# A nanobody on the helical face of a HEPN domain

An exposed phenylalanine stands at the heart of this site on a bacterial HEPN domain-containing protein, where CDR1, CDR2 and CDR3 of the starting nanobody converge. Structures and outcomes here are all computed, so every statement about binding is a prediction from a model rather than a measurement.

Target: MVDIKKQISYWKESAEEDWAVAQQLLGSGRTRHGLFFAHLALEKMLKGLVCKNTGDLAPRIHNLNRLIDLAGVGSSSVQTDILAEMNAFHIEGRYPEMLTKPPTGEEAARYMKRAEEVFRWLTNLL

Starting nanobody: EVQLVESGGGLVQPGGSLRLSCAASGGTFITIISGWFRQAPGKEREFVAAIWPSSGSTAYADSVKGRFTISADNSKNTAYLQMNSLKPEDTAVYYCAKYNDDFRTDWGQGTLVTVSS

Predicted complex (target, then binder):
Amino acid sequence: MVDIKKQISYWKESAEEDWAVAQQLLGSGRTRHGLFFAHLALEKMLKGLVCKNTGDLAPRIHNLNRLIDLAGVGSSSVQTDILAEMNAFHIEGRYPEMLTKPPTGEEAARYMKRAEEVFRWLTNLL
Amino acid sequence: EVQLVESGGGLVQPGGSLRLSCAASGGTFITIISGWFRQAPGKEREFVAAIWPSSGSTAYADSVKGRFTISADNSKNTAYLQMNSLKPEDTAVYYCAKYNDDFRTDWGQGTLVTVSS
């Protein structure tokens, strides 16, 4: 009874919206908040891929490397390394203000540039 | 099944103020982010503000920073957007969004804000 096409569309559209939020926040100097939304966007895109490739609902998992494994797509070591980096921004202290040191604007831009390559790759697979 | 209801929209003159509310009801969920977005005629929906209720941390779009204030009442699972110094460019349908701990995002139906001289 689950409409997998609706699930895929939901995850993809929601991911694209969160990606736009990430870009806006990084552009305004909110590095923790921006990277948090970048992680959200990656997670949602991966959940869309899990739905597409398995025909099942996305699992309640936040680890990006676990999700790419479940999606069953071939990924390079570079792509898996980028996903591993971005896991740090999910809930690693739970809340942006609870982290000891926010990334600098330059560090955040570097994380975002690398994450964007993976994000666009995932978008093309959907 | 979570239902989000926005209220507080209306017609206001430039320089005026409005306060929007977003109340959640139904279902079980843990809200990790409450957000406000807006969509002007002929444009895509854009981010306005977000709050992480447990820490009180907030983030704003540059276009509203200093004029809008997001807040939350955790006991009522309600988010608020205080909009001051409103401009015609703020005219839009304002949508509430809530992000749960499973990273699903739920949306309200929207409330119209019109800023007209």
């Amino acid at each position: 009874m689950v409409d997998i096409k609706k699930q895929i569309s939901y995850w993809k559209e929601s991911a694209e919206e969160d990606w736009a939020v990430a870009q806006q926040l990084l552009g305004s100097g909110r590095t923790r908040h921006g990277l948090f939304f970048a992680h959200l966007a990656l997670e949602k895109m991966l959940k869309g891929l899990v739905c597409k490739n398995t025909g099942d609902l996305a699992p309640r998992i936040h680890n990006l490397n676990r999700l790419i494994d479940l999606a069953g797509v071939g990924s390079s070591s570079v792509q898996t390394d980028i996903l591993a980096e971005m896991n740090a921004f999910h809930i690693e202290g739970r809340y942006p203000e609870m982290l000891t040191k926010p990334p600098t604007g330059e560090e955040a831009a570097r994380y975002m540039k690398r994450a964007e390559e993976v994000f666009r790759w995932l978008t093309n697979l959907l | 099944e979570v239902q989000l209801v926005e209220s507080g929209g209306g017609l206001v003159q430039p320089g005026g103020s409005l306060r929007l509310s977003c109340a959640a009801s139904g279902g079980t969920f843990i809200t990790i982010i409450s957000g406000w977005f807006r969509q002007a005629p002929g444009k895509e929906r854009e981010f306005v503000a977000a709050i992480w209720p447990s820490s009180g941390s907030t983030a704003y779009a540059d276009s509203v920073k200093g004029r809008f204030t997001i807040s939350a009442d955790n006991s009522k699972n309600t988010a608020y957007l205080q909009m001051n110094s409103l401009k015609p460019e703020d005219t839009a349908v304002y949508y509430c969004a809530k992000y749960n701990d499973d990273f699903r995002t739920d949306w309200g139906q929207g409330t119209l804000v019109t800023v007209s001289s």

Numbering runs sequentially along each chain, without an antibody scheme. The phenylalanine is target F36, which forms an aromatic patch with H33 and F37. Nearby lies a polar region around target E43, K44, K47, R60 and H62, covered by CDR3. The nanobody's framework also takes part, resting on target E17, V21 and L25. Each step is compared with the baseline, the best design so far.

## The aromatic patch and its borders

Step 1, S55R+T105I, is strongly disfavored by the calculation. In CDR2, S55 only grazes target E97, while T105 in CDR3 hydrogen-bonds to target K44 and, through a backbone contact, to Y10. Arginine might seem suited to a nearby glutamate, but the variant has no reliable pose, so neither edit can be singled out.

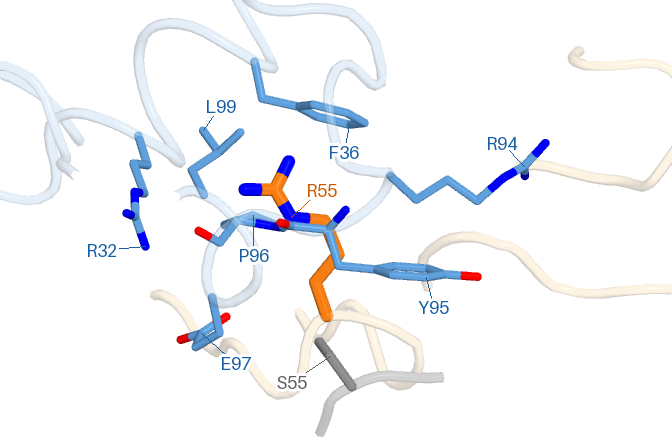
S55R on the baseline pose near target Y95, P96 and E97, with the old side chain gray, the new one orange and target residues blue. Only one of the repeated predictions is pictured each time, with dashes for its possible hydrogen bonds; the discussion ignores those that don't recur across predictions.

With I33W+D101S in step 2, predicted affinity is far lower. I33 in CDR1 lies against target F36 and F37, and D101 in CDR3 makes a backbone hydrogen bond with target H62. The model cannot place this variant with confidence. Tryptophan plausibly overfills the space that isoleucine occupies.

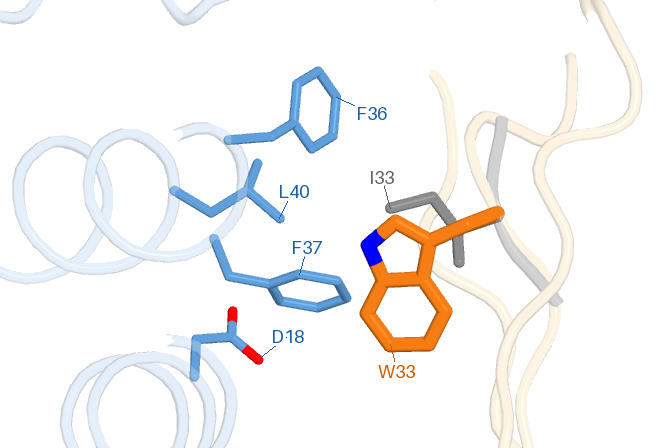
I33W on the baseline pose, beside target F36, F37 and L40.

Step 3 brings S57Q+T105S, and computed binding goes down sharply. S57 in CDR2 hydrogen-bonds to target H33, and the longer glutamine may not reproduce that geometry. Serine at 105 keeps a hydroxyl but loses a methyl group. No dependable pose emerges to show which change matters.

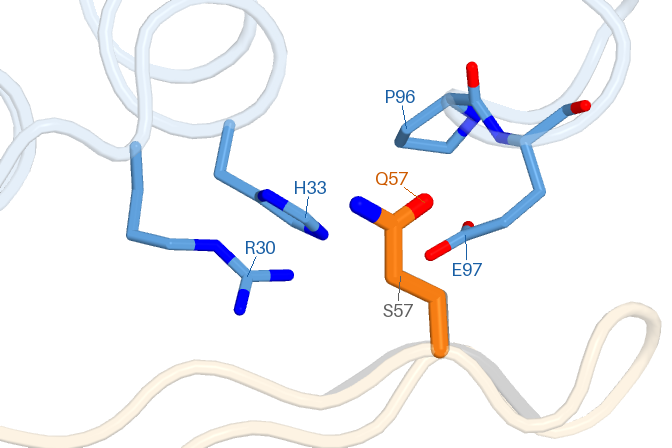
S57Q on the baseline pose, near target R30 and H33.

S57A+T105S, step 4, is also predicted to bind much worse. Alanine removes the hydroxyl available to target H33, and again the pose is uncertain. Excess length at 57 cannot explain both variants, but the lost serine or the shared T105S could.

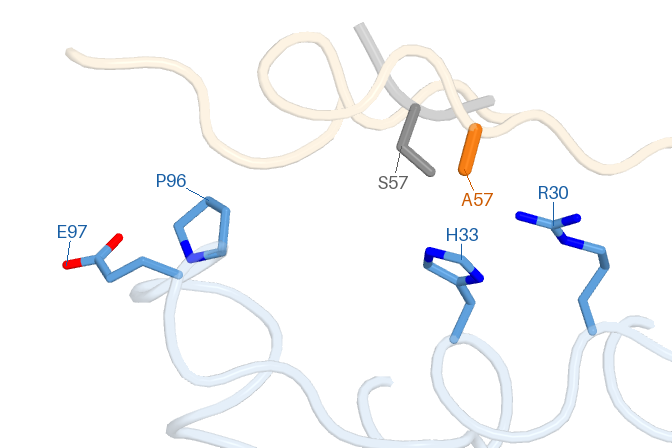
S57A with target R30, H33, P96 and E97.

In step 5, S54E+T105S is predicted to be very harmful. S54 in CDR2 rests on target Y95, and glutamate brings both bulk and charge to that ring. There is no trustworthy pose. The recurrence of T105S makes it a suspect, although it is never tested alone.

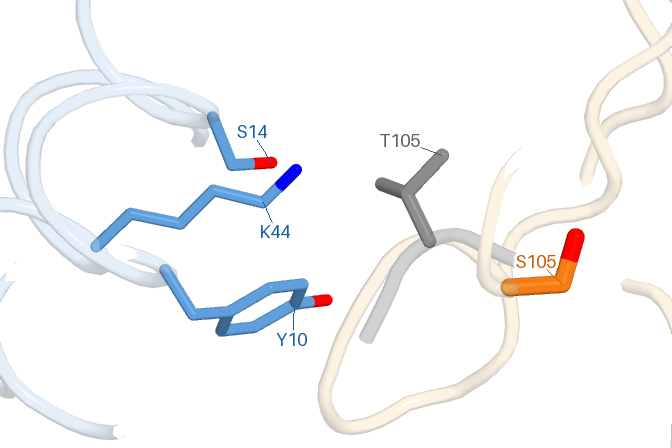
T105S on the baseline pose, near target Y10, S14 and K44.

## CDR3 and the polar region

The calculation heavily disfavors step 6, D101K+D102L. Beside the backbone bond from D101 to target H62, D102 forms a salt bridge with target R60 and a backbone hydrogen bond with K47. The variant finds no convincing pose. Replacing two acids with a lysine and a leucine probably suits these basic neighbors poorly.

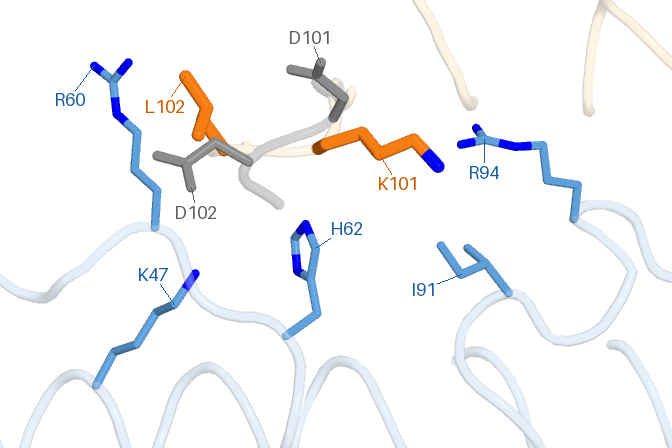
D101K+D102L on the baseline pose, with target K47, R60 and H62.

For step 7, I32W+D102E, predicted affinity falls a long way. I32 in CDR1 brushes target F36, whereas tryptophan finds no lasting contact. E102 stays against target K47 and R60 but loses the salt bridge. Binder F37 and W107 also leave target E17, and binder A59 leaves target H33, suggesting that the whole nanobody sits differently.

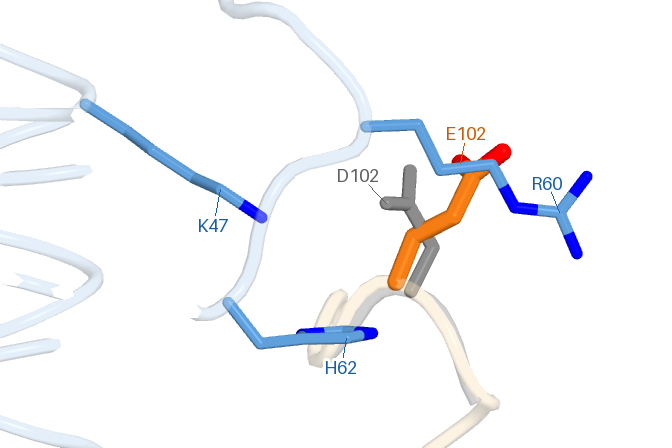
D102E beside target K47, R60 and H62.

Step 8, D101Y+T105D, is predicted to bind far worse. It puts a large ring at the position bonded to target H62 and an acid at the one bonded to Y10 and K44. Aspartate could in principle pair with that lysine, but without a credible pose the cause remains open.

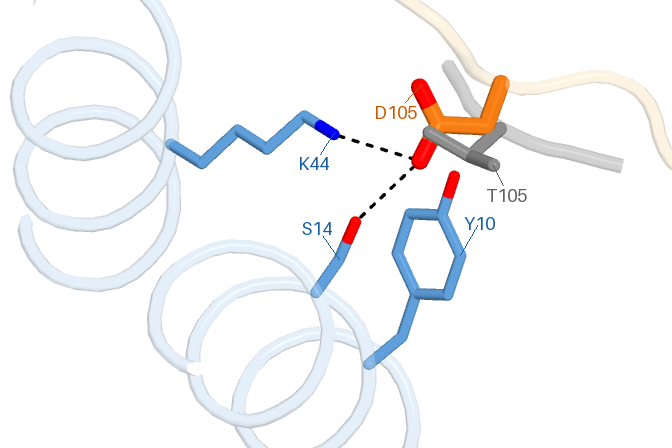
T105D with target Y10, S14 and K44.

With S55T+F103S in step 9, computed binding goes up. F103 in CDR3 lies among target F36, L40, E43, H62 and H90, and serine trades that packing for hydrogen bonds to E43, K47 and H62. A small hydroxyl probably suits these polar groups better than a ring does. T55 now rests on target P96 and binder I32 reaches target R94, while binder F37 loses target E17 and D102 loses its salt bridge. Either edit may contribute, and both enter the baseline.

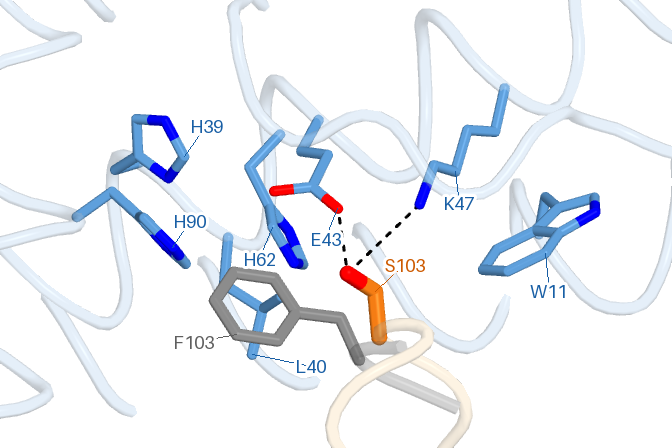
F103S among target L40, E43, K47, H62 and H90.

Predicted affinity is lower for step 10, S103A+R104G. Alanine still touches target E43 but gives up the serine's hydrogen bonds. Its CDR3 neighbor R104 lies along target Y10 and W11, and glycine keeps only a faint contact with Y10. Both polar bonding and aromatic cover are lost, and either could account for the decline.

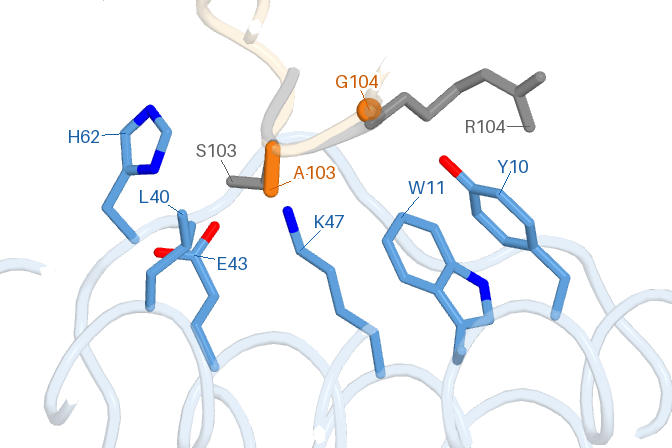
S103A+R104G with target Y10, W11, E43, K47 and H62.

Step 11, D102Q+S103M, is likewise predicted to be harmful. Glutamine stays against target R60, without the negative charge. Methionine contacts target L40 and E43 but makes none of the serine's hydrogen bonds, and binder I33 slips off target F37. Phenylalanine, alanine and methionine together suggest that nonpolar packing at 103 is a poor substitute for a hydroxyl.

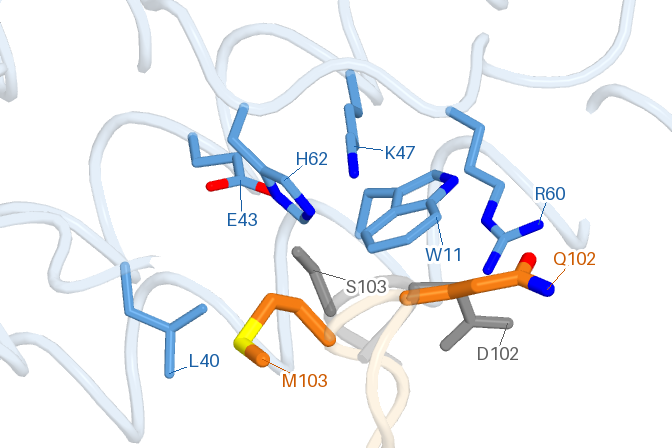
D102Q+S103M with target L40, E43, K47, R60 and H62.

## Across the aromatic patch and the CDR3 flank

Computed binding drops steeply in step 12 with W52E+D102Y. W52 in CDR2 covers target H33, F36 and F37 and hydrogen-bonds to the backbone of G93. Glutamate abandons all of these and touches I91 instead, while binder I33 also loses target F37. Y102 remains against target R60 and makes a backbone bond with K47, so the uncovered aromatic patch is the likelier cause.

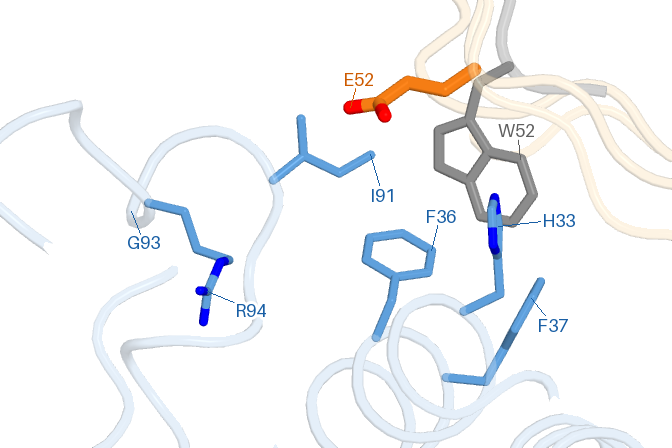
W52E near target H33, F36, F37 and I91.

F29P+T105V, step 13, is favored by the calculation. Position 29 in CDR1 has no persistent target contact before or after, so any effect of proline is presumably on loop shape. Valine keeps threonine's branched outline and the backbone bond to target Y10, but gives up the bond to K44, which is evidently dispensable here. Elsewhere, R104 gains a hydrogen bond to target Q7, binder F37 returns to target E17 and A59 meets target L25, while a few contacts lapse, including the bond from S103 to target K47. The edits cannot be credited separately, and both join the baseline.

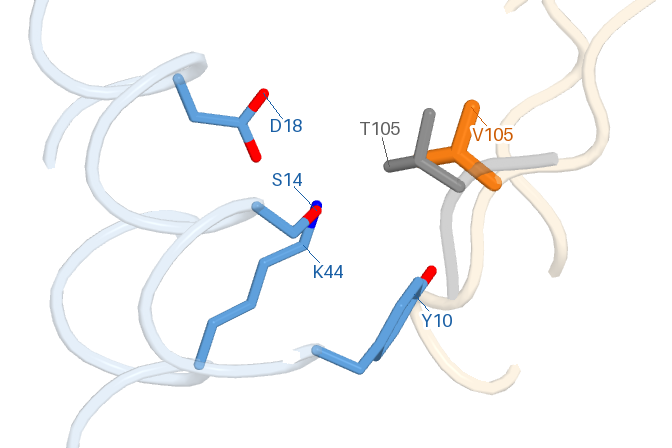
T105V beside target Y10, S14, D18 and K44.

Step 14 combines W52S+R104Y and is predicted to bind much worse. Serine is too small to span target H33, F36 and F37 as W52 does, and tyrosine replaces the arginine that reaches Q7, Y10 and W11. No reliable pose results, perhaps because separate anchors are disturbed at once.

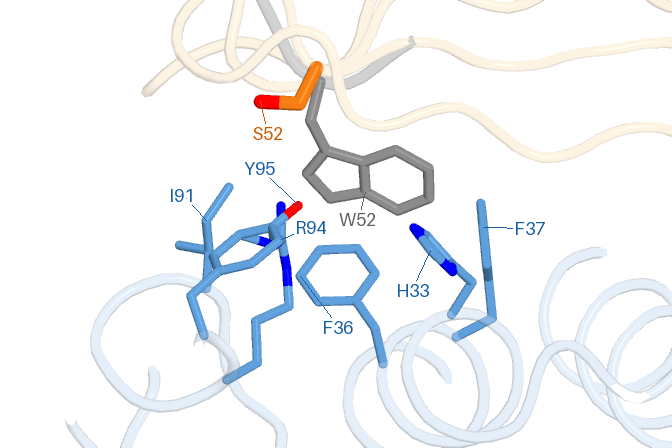
W52S on the baseline pose, with target H33, F36 and F37.

In step 15, I32T+D102E, predicted affinity is far lower. Threonine loses the light touch of I32 on target F36 and I91. E102 keeps the contacts with target K47 and R60 and even adds a salt bridge to R60. These contacts do not explain so large a loss. As in step 7, the longer acid arrives with an edit at 32, so their effects remain entangled.

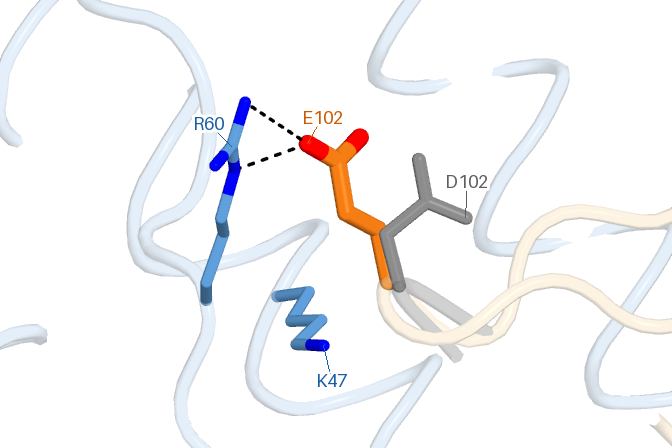
D102E beside target K47 and R60.

W52F+D102G in step 16 is strongly disfavored by the calculation. Phenylalanine keeps target H33 and F36 and touches G93, but does not reach F37. Glycine gives up target K47 and R60, barely meeting H62, and may loosen CDR3. Binder S103 regains its bond to target K47, while framework D62 leaves target S28. The smaller ring and the stripped side chain are both plausible causes.

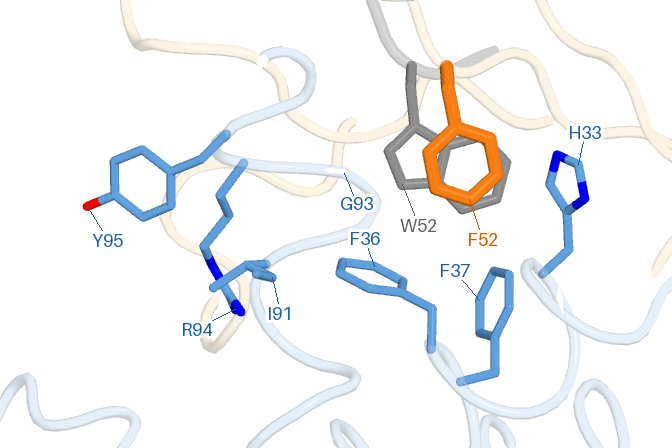
W52F against target H33, F36, F37 and G93.

Step 17, I33V+D101S, is predicted to be harmless, with about the same computed binding, and the baseline stays. Valine keeps target F36 but loses F37, and binder D62 again leaves target S28. Serine preserves the backbone bond to target H62 while dropping the salt bridge that D101 makes with R60 in this baseline. That tolerance points to I33W as the likelier problem in step 2, although the backgrounds differ.

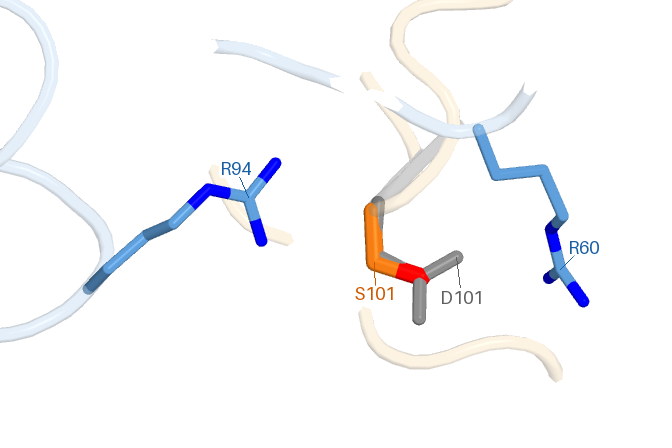
D101S near target R60 and R94.

## The whole interface

The best design comes from step 13 and carries F29P+S55T+F103S+T105V. It has a confidently modeled interface and is predicted to bind far better than the start.

Final nanobody: EVQLVESGGGLVQPGGSLRLSCAASGGTPITIISGWFRQAPGKEREFVAAIWPSTGSTAYADSVKGRFTISADNSKNTAYLQMNSLKPEDTAVYYCAKYNDDSRVDWGQGTLVTVSS

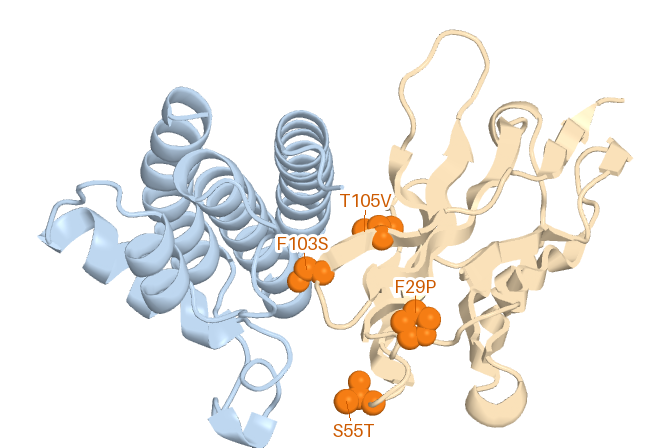
The final complex, with the target pale blue, the binder pale orange and the side chains that differ from the start as orange spheres.

Because the edits come in pairs, individual preferences are inferences. Over target H33, F36 and F37, the predictions favor tryptophan at binder 52 and a modest aliphatic side chain, isoleucine or valine, at 33. Serine at 57 supplies a hydrogen bond to target H33, and threonine fits at 55 beside Y95. The framework contacts are never edited: binder F37, F47 and W107 cover the stretch from target E17 to L25, and R45 pairs with E17.

In CDR3, the predictions favor a small hydroxyl at 103 facing target E43, arginine at 104 along Q7, Y10 and W11, and compact, branched valine at 105. The unedited Y99 links target D18, F37 and L40. Aspartate is preferred at 102 beside target K47 and R60, where every variant with a replacement scores worse, even with glutamate, whereas 101 accepts serine.

The calculation argues against shrinking W52, putting tryptophan at 33, making 103 nonpolar, and replacing I32, S57 or D102. An added salt bridge alone is no assurance of higher predicted affinity against this target.